Student: The target is a type II toxin-antitoxin system death-on-curing family toxin from Pseudalkalibacillus caeni.

Target sequence: MSGFDGLERFPAIEQKAAVYHYHLAGGHCFKDGNKRTSYLAAFVFLDLNGYDLVVDDEVFTWTSALANDKTRPPFEEAVKWIKKYMCKRR

Starting binder: QPPSLEDLSFDDLQSLFWDALRGGGTRAGRAKRIRKARRIFRAIKKNKKARRAIIKILERFARLL

Folding the sequences together gives this model.
């Protein structure tokens, strides 16, 4: 079993992190916590790969937009957002 | 004395994090909210129980993609 086959389609680390942020926020699998869990999942994924994710005031608003079916941005914008706030750990 | 952030459950830390950022509109306390959220975020980084819970979610979700 390949374990992480779904992530192999996303070669860049910020793409993989955005997969967690974007798709957990917009999913119906976890009724109450999808939004809350999505950002933290992206954070832990980046942390395991040697990156930090900088917390800013817009995190709440942006994550809420990812969860809103009517206003949900395209996946590529979620990748750019992650890249904007990620930094390599020194 | 209040409980250490390092001893809180993942659900409690998650709730505190989002409550710190949820403030309504523009307020004089924006910088304080961000500093509090950043402190809670760092505590999540150090909490082994919370990290294990999130790692299980990462693994489970990756298999569903």
């Amino acid at each position: 079993m390949s374990g992480f086959d779904g992530l192999e389609r996303f070669p860049a680390i910020e793409q993989k992190a955005a997969v967690y942020h974007y798709h957990l926020a917009g999913g119906h699998c976890f009724k109450d916590g999808n939004k809350r869990t999505s950002y933290l999942a992206a954070f832990v994924f980046l942390d395991l790969n040697g990156y930090d994710l900088v917390v800013d005031d817009e995190v709440f608003t942006w994550t809420s937009a990812l969860a809103n079916d009517k206003t949900r941005p395209p996946f590529e914008e979620a990748v750019k957002w992650i890249k904007k706030y990620m930094c390599k750990r020194r | 004395q209040p409980p250490s952030l390092e001893d809180l459950s993942f659900d409690d830390l998650q709730s505190l994090f989002w409550d710190a950022l949820r403030g309504g509109g523009t307020r004089a306390g924006r910088a304080k909210r961000i500093r509090k959220a950043r402190r809670i975020f760092r505590a999540i980084k150090k909490n082994k129980k919370a990290r294990r819970a999130i790692i299980k979610i990462l693994e489970r979700f990756a298999r569903l993609l």

Tutor: Every structure here, and every gain, loss or tie, is a computed estimate rather than a measurement.

Student: What does L58→W + A62→L do to the binder's third helix?

Tutor: The result is expected to be a weaker binder. W58 keeps leucine's packing against target Y20, A41, V44 and F45 and adds L48, but loses the backbone hydrogen bond to Y20. L62 trades target F4 for L7. The larger pair may fit less comfortably, and we keep the starting sequence.

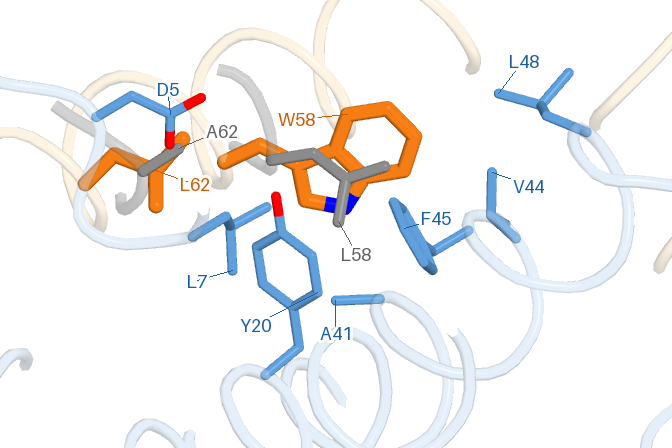
L58→W + A62→L near target L7, Y20 and F45, with old side chains gray, new ones orange and target residues blue. In every panel, a dashed line is a polar contact in that particular model; a bond that most other predictions lack is treated as absent in the text.

Student: And Q14→A + L21→I + G25→N + I57→V?

Tutor: This is expected to be a stronger binder, and becomes the working design. A14 largely withdraws from target R36 and L40, I21 swaps target V55 for F60, and V57 moves from target T37 to F30. N25 has no stable contact. Nothing here singles out a cause.

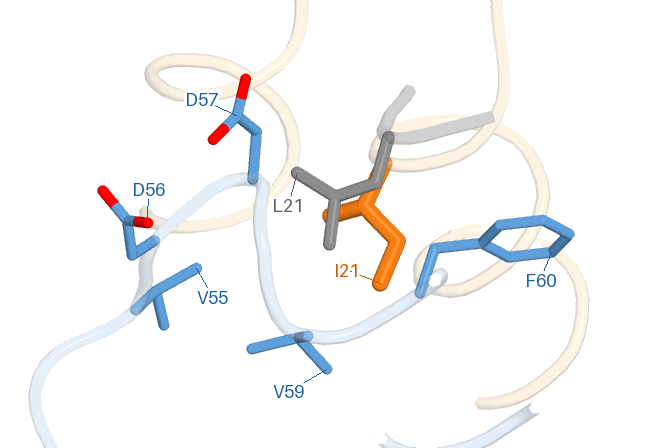
L21→I beside target V55, V59 and F60.

Student: What about A14→V + L65→M?

Tutor: We expect a weaker binder. V14 restores packing on target R36 and L40, while M65, at the binder's tip, leaves target G6 and L7 for target F10, keeping V19. Binder I21 loses target V59 and F60, which may outweigh the gains.

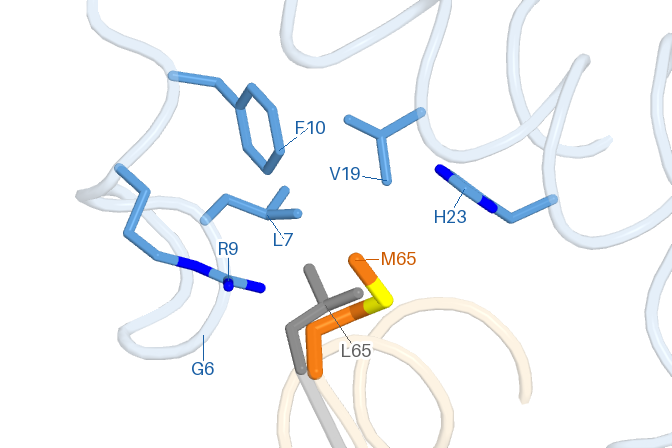
L65→M near target L7, F10 and V19.

Student: How does I21→L + F41→V fare?

Tutor: A stronger binder is expected, so both changes are kept. The restored L21, in the first helix, meets target Y39, V55 and F60. In the second helix, F41 spanned target Y39, L40, F43 and V55, whereas V41 touches just F43 and V44. Binder F17 now reaches target F43, so the smaller residue may give its neighbors room.

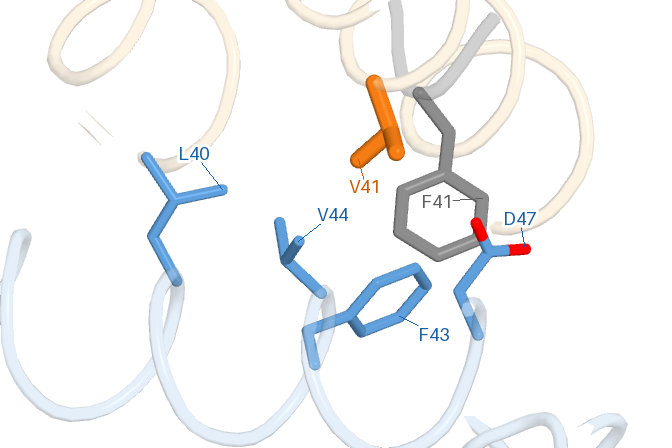
F41→V near target F43 and V44, with the old binder laid onto the new pose.

Student: What happens with R33→K + I34→A?

Tutor: It is expected to be a stronger binder and becomes the working design. K33 gives up arginine's salt bridge with target D57, and A34 sits on target V54 instead of V55. Binder N25 and R30 gain contact with target D56. Trimming the second helix may let this target loop settle closer.

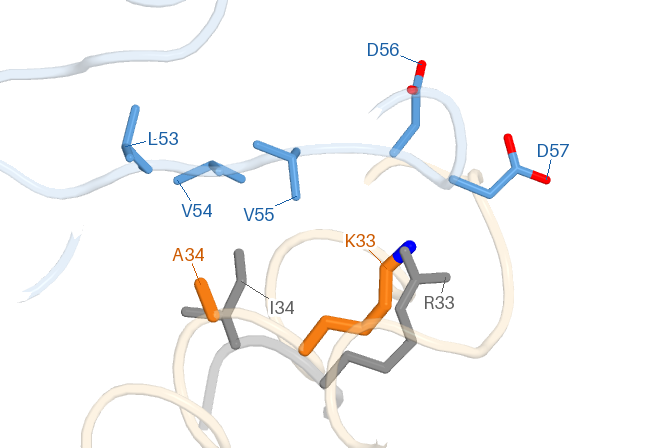
R33→K + I34→A beside target V54, V55, D56 and D57.

Student: Suppose we make F17→Y + L21→M.

Tutor: Expect a much weaker binder, with no reliable placement on the target. F17 lay against target Y39, L40 and F43, and L21 against Y39, V59 and F60. An added hydroxyl or a more flexible chain may suit this greasy surface poorly.

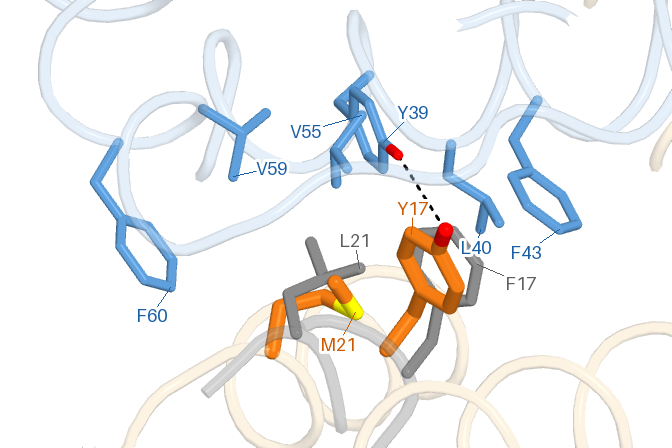
F17→Y + L21→M with target Y39, L40, F43 and F60.

Student: And K33→E + A37→R + R38→D + K45→L?

Tutor: That is expected to be a far weaker binder. D38 replaces a salt bridge to target D52 with like charges side by side, and L45 loses the bridge to target D47. R37 still touches target F43, E33 has no lasting partner, and the binder shifts. This acidic patch probably favors positive partners.

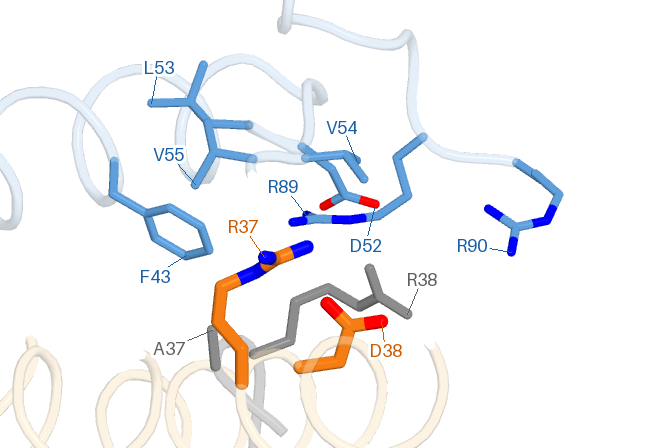
A37→R + R38→D near target F43 and D52.

Student: What comes of F17→H + L21→P + N25→L + L65→M?

Tutor: A much weaker binder is expected, and its position is uncertain. Histidine is more polar than F17, proline can disrupt the first helix, and leucine cannot make the side-chain hydrogen bonds that N25 offers target D57. L65 had rested on target K16 and V19. Any of these changes could contribute.

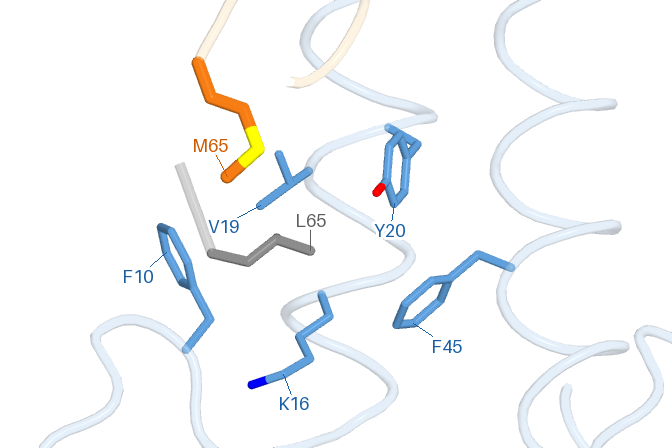
L65→M near target K16 and V19, with the variant laid onto the earlier design's pose.

Student: How about W18→G + I54→V?

Tutor: The pair is expected to make a far weaker binder. W18 covered target R36, Y39, F60 and T63, while glycine only grazes R36. V54 keeps target V44 but loses L40 and A41. The binder shifts, plausibly because two hydrophobic supports shrink together.

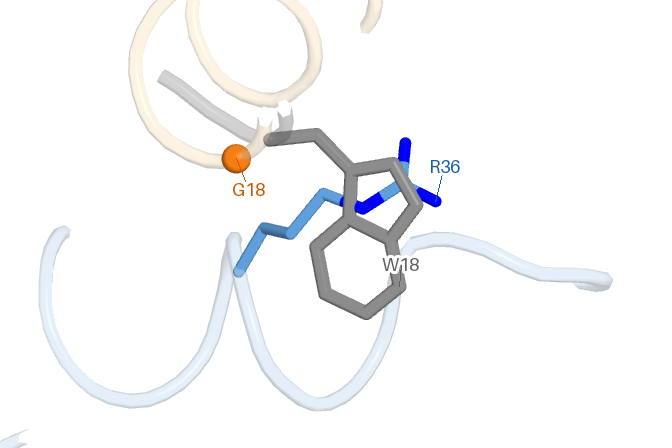
W18→G beside target R36, with the old binder laid onto the new pose.

Student: And W18→F + N25→D?

Tutor: It is expected to be a much weaker binder. F18 retains target R36, Y39 and F60 but misses T63. D25 keeps the hydrogen bond to target D57's backbone, yet loses the other and brings negative charge beside D56 and D57. Both reduced coverage and repulsion may matter.

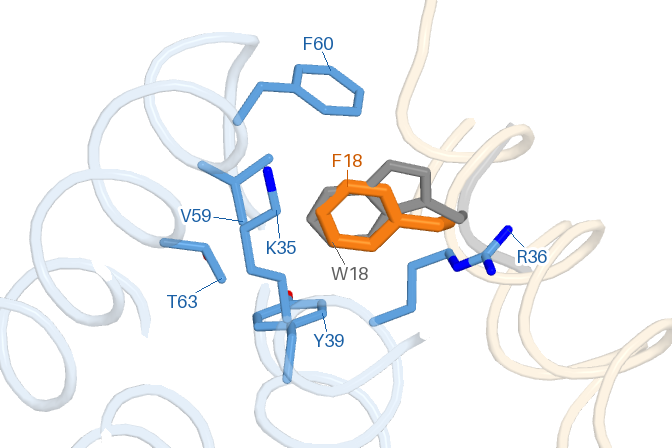
W18→F among target R36, Y39, F60 and T63.

Student: What does N25→L + A31→V + K45→L + L58→W give?

Tutor: We expect a weaker binder. L25 lets go of target D56 and D57, V31 finds no regular partner, and L45 forfeits the salt bridge to target D47. W58 reaches more of the target, including F45 and L48, but its backbone hydrogen bond to Y20 gives way to a bond with A41's backbone. The extra packing apparently cannot cover the polar losses.

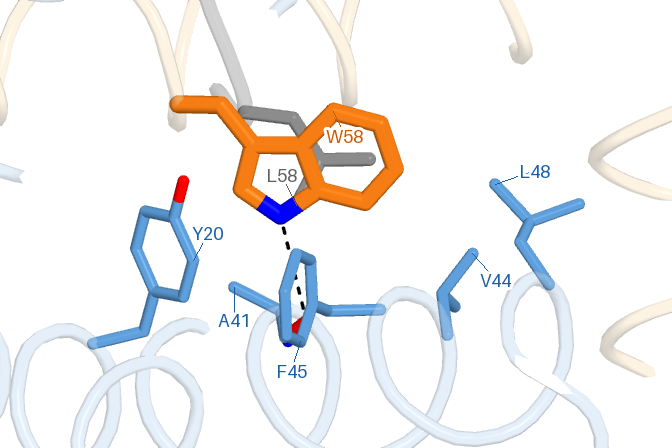
L58→W among target Y20, A41, F45 and L48.

Student: And F17→M + N25→E?

Tutor: This one is expected to be a far weaker binder. M17 touches the same target Y39, L40 and F43 as phenylalanine did. E25 loses asparagine's hold on target D56 and D57, perhaps through charge repulsion.

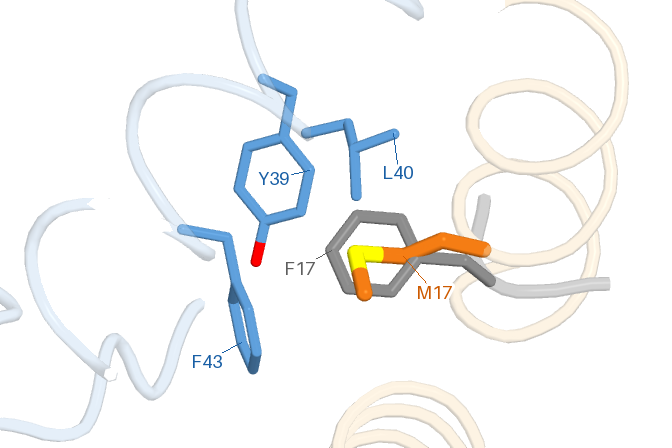
F17→M against target Y39, L40 and F43.

Student: Where does R30→V + L64→N lead?

Tutor: To what is expected to be a weaker binder. R30 lay along target V55 and D56, while V30 only brushes V54 and V55. Position 64 has no consistent contact either way. Binder N25 loses a hydrogen bond to target D57, and binder R38 its bridge to target D52, so R30 may help steady this region.

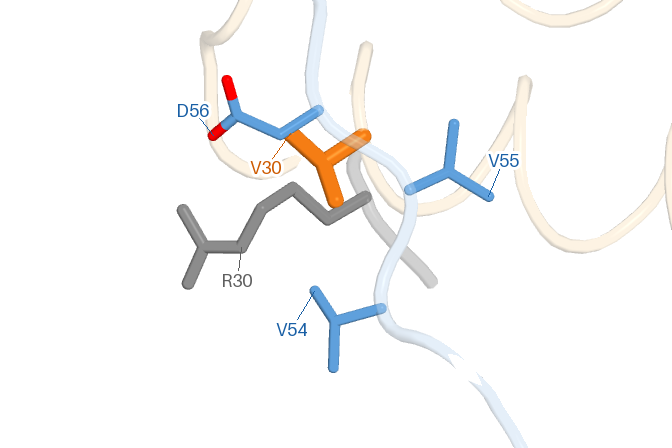
R30→V beside target V54, V55 and D56.

Student: What about A14→W + R30→Y + K45→M + V57→L?

Tutor: A much weaker binder is expected. W14 gains packing on target T37 and L40, Y30 keeps V55 and D56, and L57 moves from target T37 to F30. M45 cannot form the salt bridge to target D47, and binder N25 loses its bond to target D57's backbone. Added bulk may unsettle the fit.

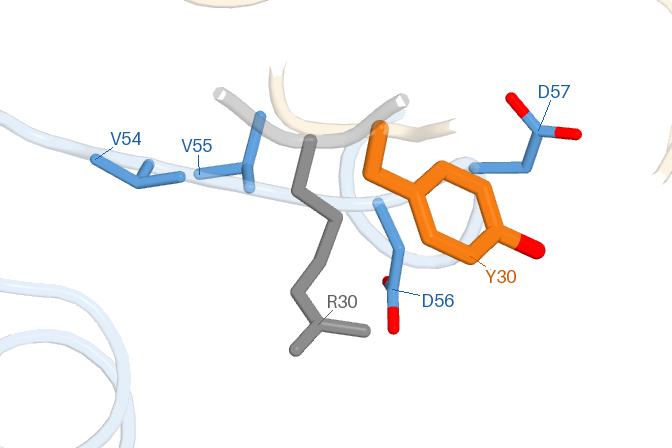
R30→Y near target V55, D56 and D57.

Student: And N25→L + A31→G + L58→N + F61→M?

Tutor: It is expected to be a far weaker binder, with no dependable bound arrangement. L58 packed against target Y20 and A41, and F61 against Y20, H23 and L24. A polar residue and a missing ring probably suit that patch poorly. Losing N25's hydrogen bonds could also hurt, as could glycine loosening the second helix.

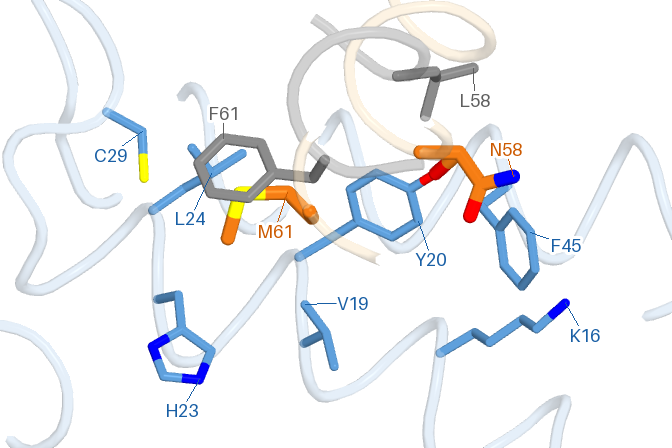
L58→N + F61→M near target Y20, H23 and L24.

Student: How does L21→I + R30→V do?

Tutor: We expect a much weaker binder. I21 keeps target Y39 and F60 but drops V59. V30 touches target V54 through D56, yet binder N25 loses both hydrogen bonds to target D57. Isoleucine at 21 was part of an earlier gain, so its effect may depend on its neighbors.

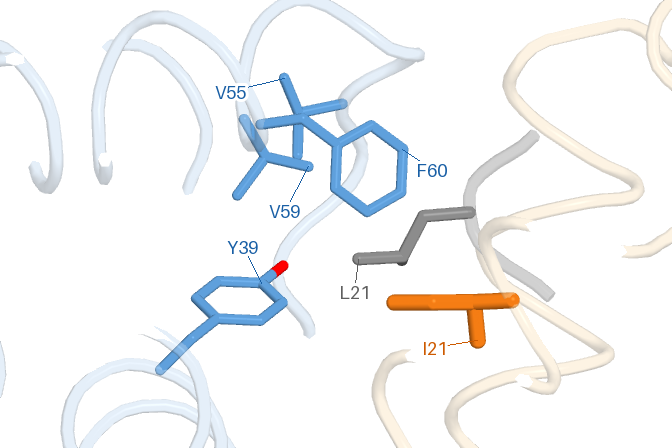
L21→I near target Y39, V59 and F60.

Student: And F17→M + A34→Q?

Tutor: That is expected to be a weaker binder. M17 again preserves the contacts with target Y39, L40 and F43, and Q34 adds a hydrogen bond to target D52. However, binder R30 leaves target V55 and D56, and binder N25 loses a bond to target D57. The longer residue at 34 may displace that loop.

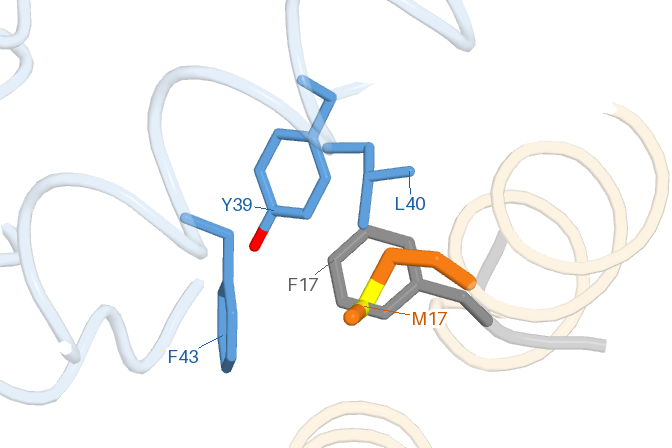
F17→M beside target Y39, L40 and F43.

Student: Which design is best overall?

Tutor: The working design from the fifth round, carrying Q14→A + G25→N + R33→K + I34→A + F41→V + I57→V. It has a confidently modelled interface and is expected to be a much stronger binder than the start.

Final binder: QPPSLEDLSFDDLASLFWDALRGGNTRAGRAKKARKARRIVRAIKKNKKARRAIIKVLERFARLL

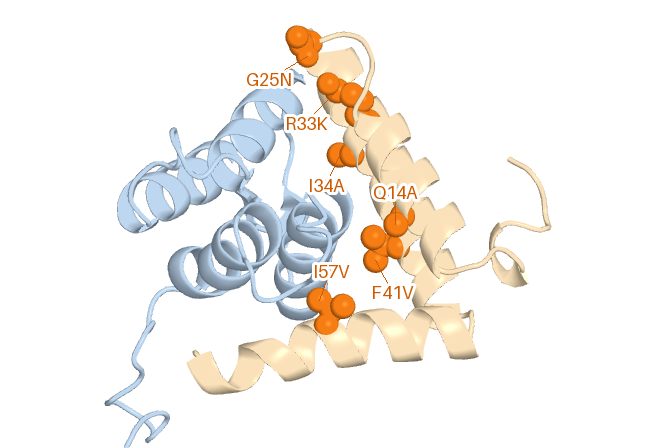
The final complex, with the target pale blue, the binder pale orange and side chains that differ from the start as orange spheres.

Student: So what does this target want from a binder?

Tutor: The predictions favor aromatic F17 and W18, with L21, on the target surface around Y39, L40, F43 and F60. Binder I54, L58 and F61 supply hydrophobic packing from target L40 across to Y20 and L24.

At the acidic edge, they favor neutral, hydrogen-bonding N25 against target D57, long R30 along target V55 and D56, and positive R38 and K45 opposite target D52 and D47. Small side chains appear to suit binder positions 14, 34 and 41.

They disfavor acidic residues at binder positions 25 and 38, shrinking W18, polar replacements in the hydrophobic patches, and tryptophan at 58. Because the changes always come in groups, each preference for a single position remains an inference.